# Shaping a minibinder for an Acinetobacter DUF6378 protein

The target, a DUF6378 domain-containing protein from Acinetobacter, or possibly one domain of it: MSEIDNTLNERGARYGNYSDVASTTQQLMAIVECGANYEHLNAEQKTSLFMICNKIARAVNGDPQYFDNWRDIAGYATLAERACEVVETPKAIMEALRGGHE

The starting design, a minibinder of 91 residues: SRKGLGKEGKKKLKKYRKEQKAALKEIKAAIKETEAELKELEAKIKDPESTKQYSDPAFMLSLLKVSFANNQKQLAEVRGFKAELLEMMKQ

Predicted structure:
Amino acid sequence: MSEIDNTLNERGARYGNYSDVASTTQQLMAIVECGANYEHLNAEQKTSLFMICNKIARAVNGDPQYFDNWRDIAGYATLAERACEVVETPKAIMEALRGGHE
Amino acid sequence: SRKGLGKEGKKKLKKYRKEQKAALKEIKAAIKETEAELKELEAKIKDPESTKQYSDPAFMLSLLKVSFANNQKQLAEVRGFKAELLEMMKQ
Repeated sequence: MSEIDNTLNERGARYGNYSDVASTTQQLMAIVECGANYEHLNAEQKTSLFMICNKIARAVNGDPQYFDNWRDIAGYATLAERACEVVETPKAIMEALRGGHE
Repeated sequence: SRKGLGKEGKKKLKKYRKEQKAALKEIKAAIKETEAELKELEAKIKDPESTKQYSDPAFMLSLLKVSFANNQKQLAEVRGFKAELLEMMKQ
């Protein structure tokens, strides 16, 4: 067995087989992208969702007790939360004041 | 022109000025919140401990940097709203 094959086998036990992880990731993303408001997410939120789906795929196809997958999910969820746009409320307020609405 | 505002016109203007003052408070709060987020993001970007626990620290760092740049853009926009509102309140 080649050194590459040994590395892939060890990673398969922890992270899941590449084919299975790729298939699971794409199936999860297909469901996520069907959300009615998916196209309203910003780039950081979309990227974070993809990474979360990938880590879920690794967890369920590899070692589900491998701590890094769950830590990474929490990290990407935190980045998505920080990507929520604070400016939208002030923008709406200024639009209302410019229009003279009460 | 606003010459000769009646009693009802003066009440409407007073209400509008109250709304402007409340809006300024909200905009100032958004600026402060965005400034605090930038400070925290900068600290995380500078501290290797903030990313090294993740399986791809370099990718996580790149996302922190994108978030920092986007918050800088939002801060400039909200500061622009503050300046515009202050000018409106001079009328």

The site is mostly helical. At one end, a binder loop meets target K55, R71 and D72, and the beginning of the binder's helix 3 covers target Y76 and L79. In the middle, target R82 faces the binder's helix 1. Farther along, both helices lie against a largely hydrophobic stretch of the target running from V86 to L97.

Nothing here has been tested at the bench: the structures and the effects on binding are all computed predictions.

## The two helices and the loop

The first candidate, L13A, seems to leave predicted affinity intact. Neither leucine nor alanine makes a lasting target contact from this spot early in helix 1, so shortening the side chain has little to disturb. L13 stays.

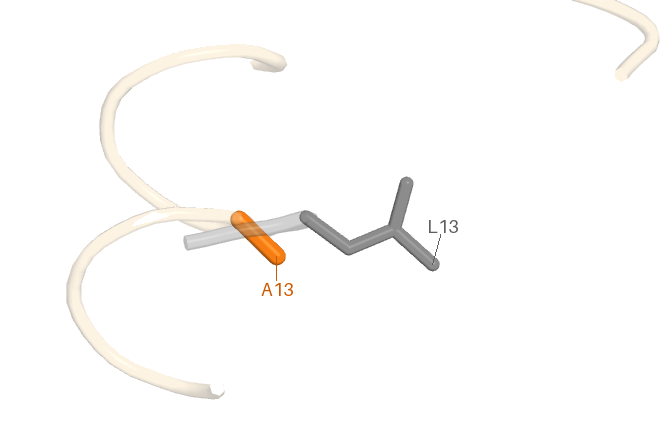
L13A, with the old side chain gray and the new one orange; target residues, blue in the close-ups, are too distant to appear here. These views use one predicted model apiece and draw its polar contacts as dashes; the discussion ignores those that don't recur across predictions.

The V78I variant's predicted affinity probably rises above that of the starting design. Valine at this helix 3 position rests against target V87 and P90. Isoleucine keeps both and also reaches target V86, while binder A30 settles against P90. One more carbon on a branched side chain may fill this hydrophobic patch better. The mutation is carried forward.

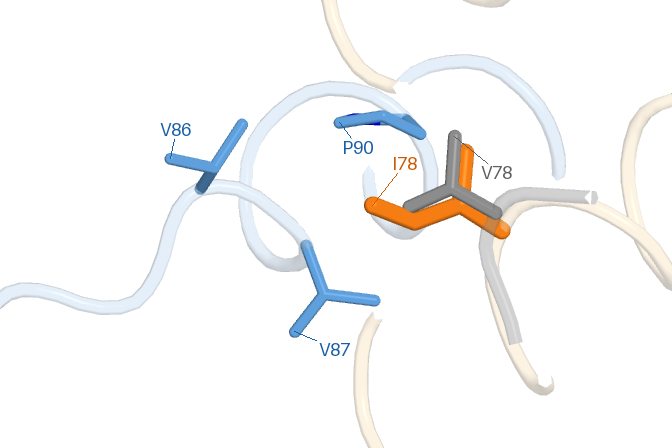
V78I beside target V86, V87 and P90.

S55R: a far worse binder in the prediction. The loop serine hydrogen-bonds to target D72 through both its side chain and its backbone. With arginine, the binder cannot be placed reliably, so there are no new contacts to read. Arginine might look like a natural partner for aspartate, but a plausible inference is that this spot needs something small. S55 stays.

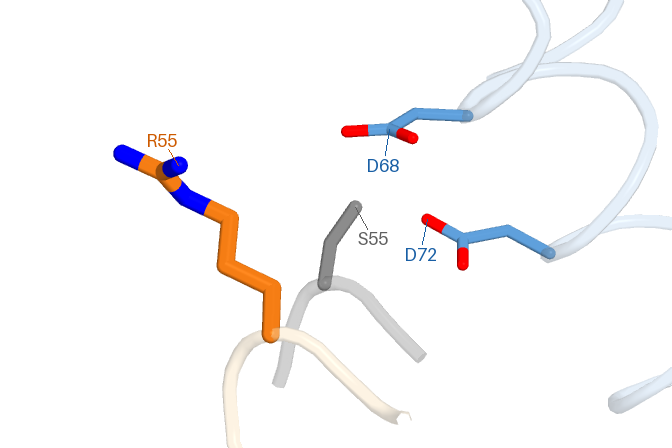
S55R laid onto the earlier design's pose, with target D68 and D72.

## Helix 1 and target R82

K44E seems to enhance predicted affinity. The binder's lysine lies against target R82, putting two positive charges together. Glutamate forms a salt bridge there instead, and binder L41 also comes into contact with the arginine. Some packing by binder E40 and L64 is lost, but turning repulsion into attraction appears to outweigh it. K44E joins V78I in the best design so far.

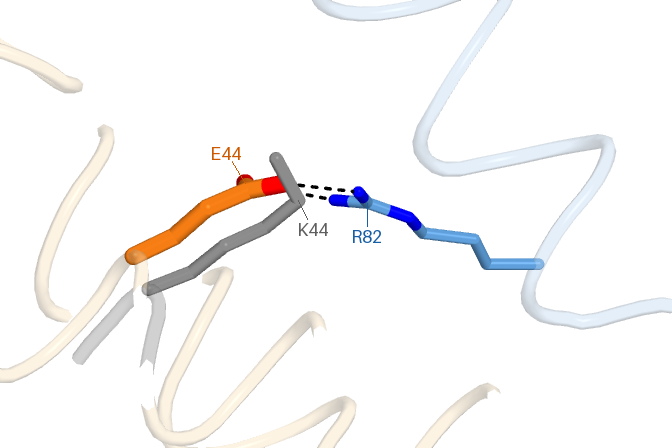
K44E next to target R82.

The E37V variant's computed affinity probably climbs above that of the best design so far. Binder E37 both touches target R82 and forms a salt bridge with it; valine keeps only the packing. Elsewhere, binder E77 gains a salt bridge to target K91. With binder E40 and E44 already pairing with R82, a further acid may be worth less than a compact nonpolar neighbor for the arginine's hydrocarbon stem. The design now carries E37V/K44E/V78I.

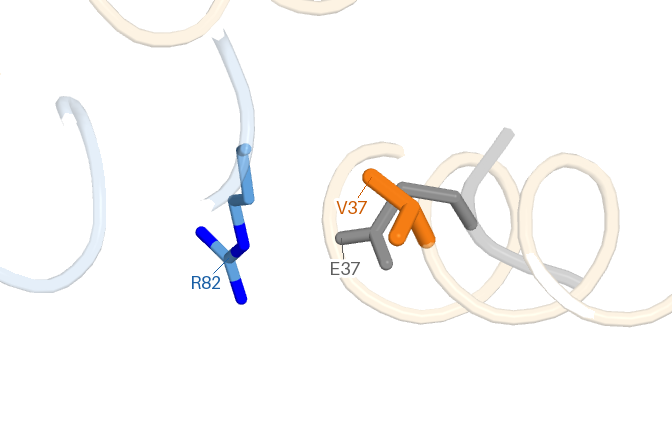
E37V next to target R82.

L13A, tried again on this background: no predicted change in binding. As before, neither side chain holds a contact with the target, and the leucine remains.

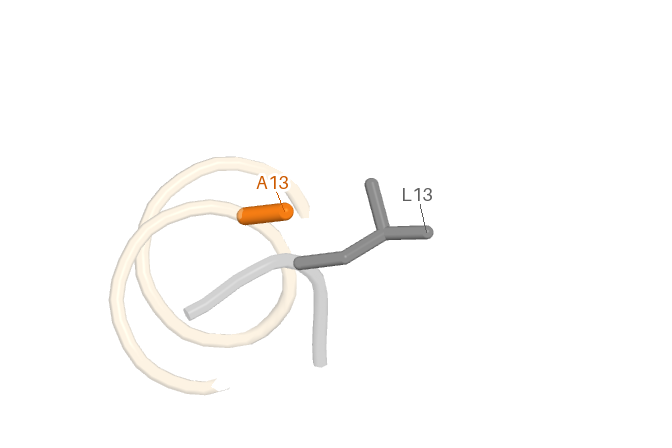
L13A, with no target residue near enough to draw.

## Along the target from R82 to its C-terminal end

Q74I seems to diminish predicted affinity. From helix 3, the glutamine hydrogen-bonds to the backbone of target C84, V86 and V87. Isoleucine only grazes V86 and V87, and the bridge from binder E77 to target K91 also disappears. Despite the hydrophobic neighbors, the exposed backbone apparently needs a polar partner, so Q74 is kept.

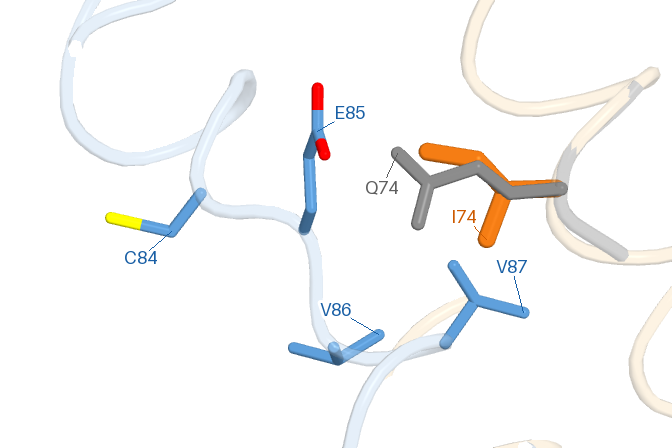
Q74I with target C84, E85, V86 and V87.

The Y16Q variant's modelled affinity probably stays level with the best design so far. The helix 1 tyrosine leans on target L97 and H101, whereas glutamine finds no consistent partner. That suggests these contacts at the edge of the site contribute little. The mutation is not taken up.

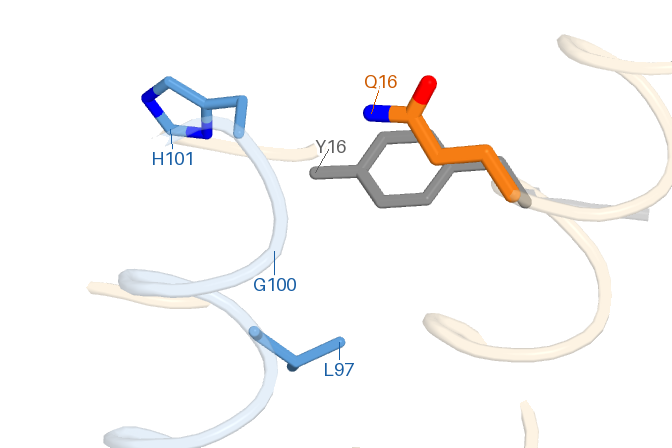
Y16Q with target L97, G100 and H101.

L41F: a much weaker binder, by prediction. Leucine and phenylalanine both lie against target R82, so the contacts do not explain the drop. A rigid ring may fit poorly among the helix 1 side chains that surround the arginine. L41 stays.

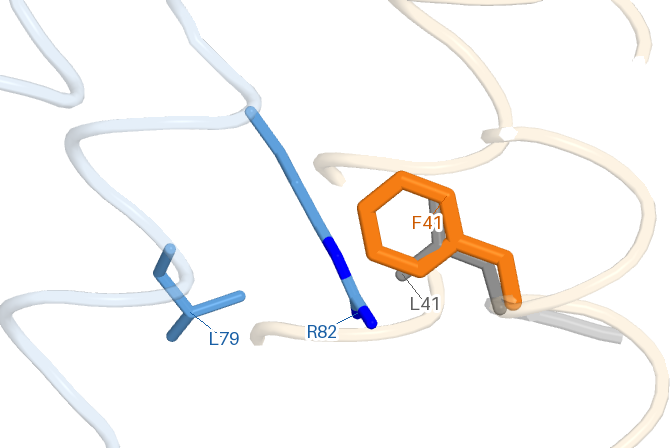
L41F with target L79 and R82.

E77S appears to preserve predicted affinity. The helix 3 glutamate touches target V87 and pairs with target K91, while serine merely brushes V87. The salt bridge seems dispensable, as such pairs often are when water competes for the charges. With no gain on offer, E77 remains.

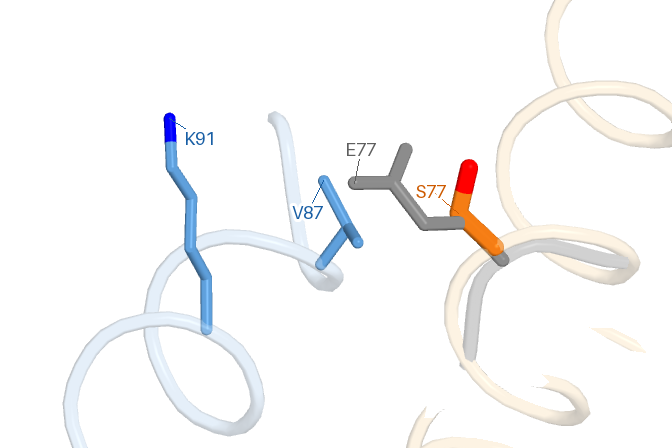
E77S with target V87 and K91.

The Y16R variant's expected affinity probably matches that of the best design so far. Arginine gives up the tyrosine's contacts with target L97 and H101 and only skims target E102, forming no salt bridge. The ring again looks optional, though it stays in the design.

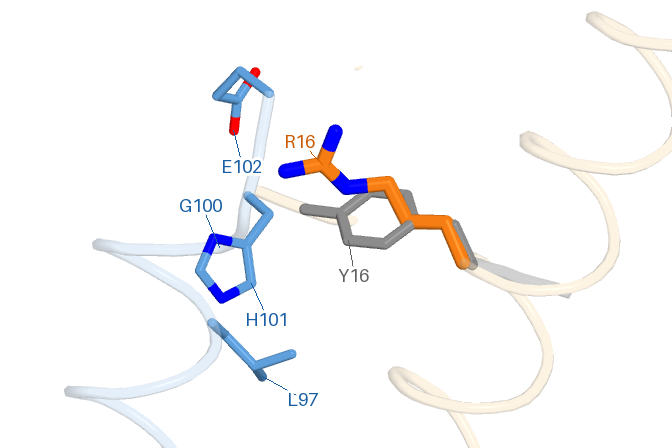
Y16R with target L97, G100, H101 and E102.

E84D: no change in computed binding. The shorter acid on helix 3 keeps the salt bridge to target R98 but no longer reaches target M94. That bit of packing seems to matter little, perhaps because binder F81 and L85 also cover the methionine. E84 is retained.

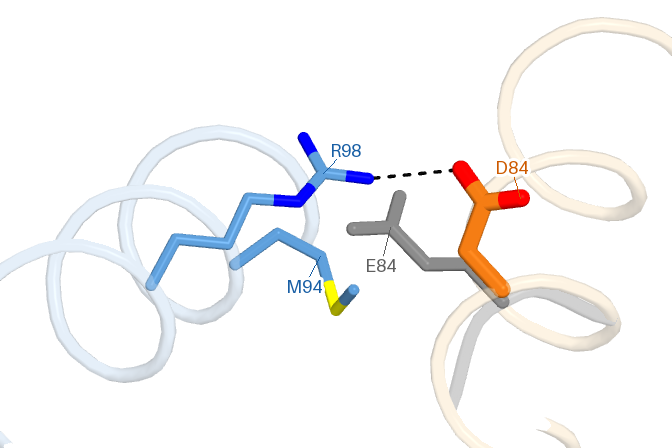
E84D with target M94 and R98.

L41W seems to cut predicted affinity sharply. Tryptophan still contacts target R82, but binder V37 loses its packing there and binder E40 loses its salt bridge. New contacts along helix 3 do not make up the difference. Together with L41F, this suggests that a bulky aromatic crowds the arrangement around R82. The leucine stays.

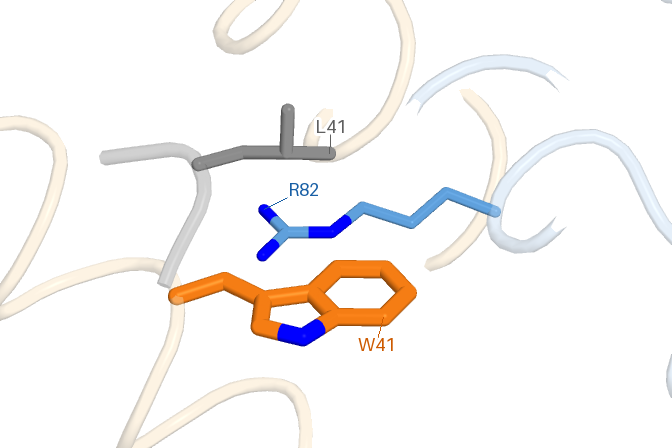
L41W next to target R82.

The F81R variant's predicted affinity probably sinks far below that of the best design so far. From helix 3, phenylalanine nestles against target P90, K91 and M94. Arginine loses that packing and brings a positive charge close to target R98, while binder I27 parts from M94. Both the lost hydrophobic cover and the repulsion are likely to cost something, and F81 is kept.

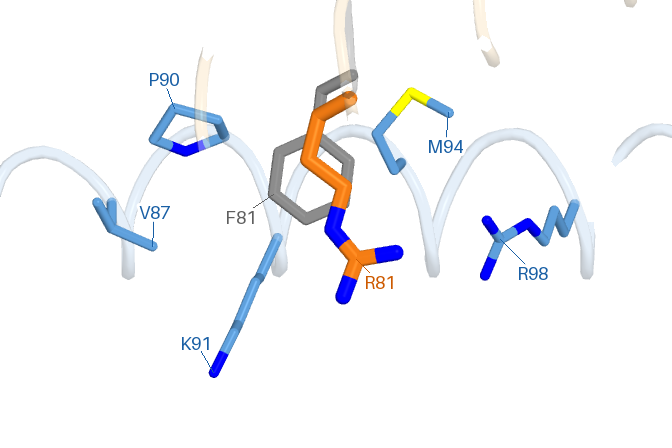
F81R with target V87, P90, K91, M94 and R98.

Y16N: predicted binding is unchanged. Like glutamine, asparagine drops the contacts with target L97 and H101 and makes no lasting replacement. The position appears to tolerate both neutral polar and positive side chains. Y16 remains.

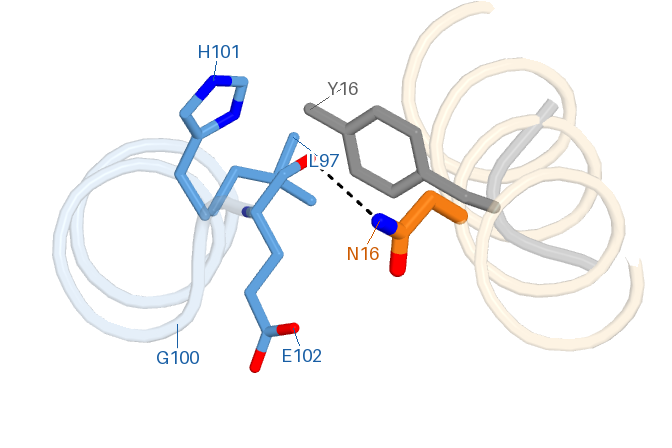
Y16N with target L97, G100, H101 and E102.

## The middle of the site and the patch around target V87

S67R seems to weaken predicted affinity greatly. This helix 3 serine sits in light contact with target E44, L79 and R82, and the arginine variant yields no trustworthy binding arrangement. Its contacts are therefore unknown, but a long, positive side chain may lack room here and could repel R82. A residue with only faint contacts can still occupy a tight space. S67 stays.

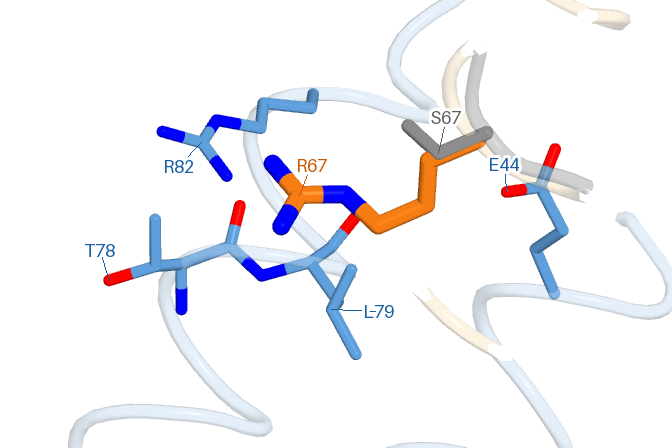
S67R laid onto the earlier design's pose, with target E44, T78, L79 and R82.

The N70H variant's computed affinity probably holds level with the best design so far. On helix 3, asparagine hydrogen-bonds to target E44. Histidine keeps that bond, adds one to target E85 and presses against target E44 and A83, while binder E77 loses its bridge to target K91. The richer local contacts bring no net gain, for reasons they do not reveal, and N70 is retained.

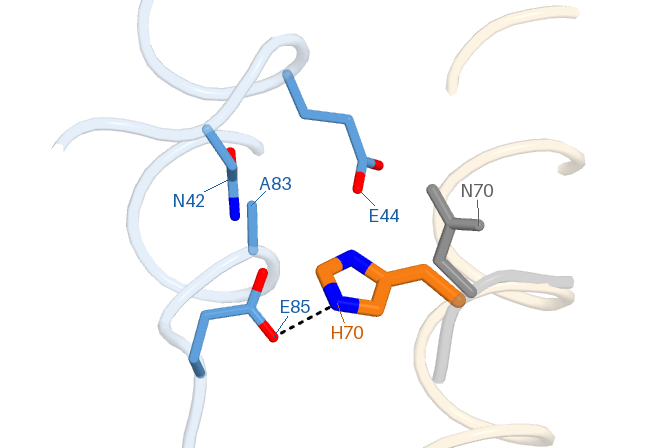
N70H with target N42, E44, A83 and E85.

E44L, on the binder's helix 1: a far poorer predicted binder. Leucine cannot form the glutamate's salt bridge to target R82 and finds no stable contact of its own, and binder L41 loses touch with the arginine too. Since glutamate outperforms both lysine and leucine, its value seems to lie in real attraction as well as in relief from repulsion. Binder E44 stays.

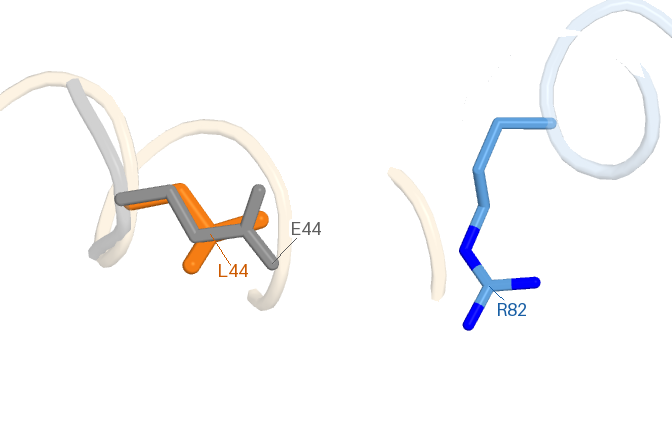
Binder mutation E44L next to target R82.

I78L seems to leave modelled affinity where it is. On this background, isoleucine and leucine both rest on target V87 and P90. Having a nonpolar side chain a little larger than valine may matter more than where it branches. I78 is kept.

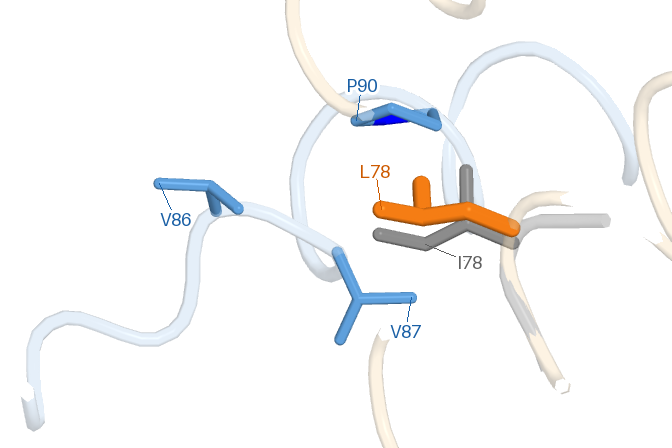
I78L beside target V86, V87 and P90.

## The whole interface

The best design overall is E37V/K44E/V78I. It is predicted to bind far better than the starting design, and its interface is modelled with confidence.

Its sequence: SRKGLGKEGKKKLKKYRKEQKAALKEIKAAIKETEAVLKELEAEIKDPESTKQYSDPAFMLSLLKVSFANNQKQLAEIRGFKAELLEMMKQ

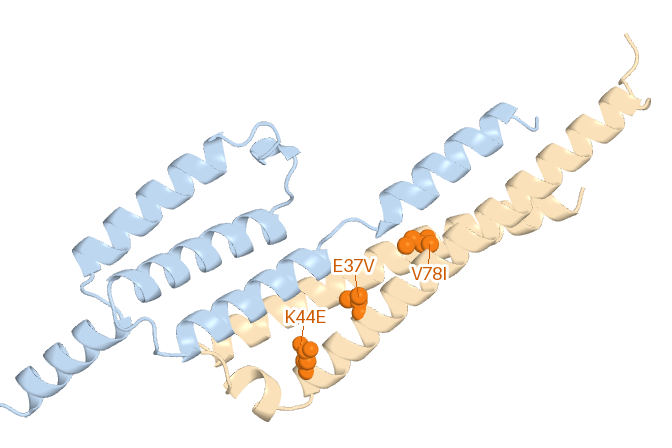
The final complex, with the target pale blue, the binder pale orange and the side chains that differ from the start shown as orange spheres.

Around target R82, the predictions favor a mix of charge and compact packing: acids at binder positions 40 and 44, valine at 37 and leucine at 41. They disfavor lysine or leucine at 44 and large aromatics at 41.

Across the target's stretch from V87 to M94, they favor hydrophobic cover, with isoleucine or leucine at binder position 78 and phenylalanine at 81, where arginine fares badly near target R98. Just beside that patch, binder position 74 does better with a glutamine that can hydrogen-bond to the target's backbone than with a hydrophobic isoleucine.

Small serines are preferred over arginine at binder position 55, facing target D72, and at 67, near target L79. Binder F59, M60 and L63 cover the surface around target Y76, though no candidate tests them. Binder positions 13, 16, 70, 77 and 84 accept the mutations tried without a predicted gain, so the choices that appear to count lie around target R82, the hydrophobic stretch and the close polar contacts.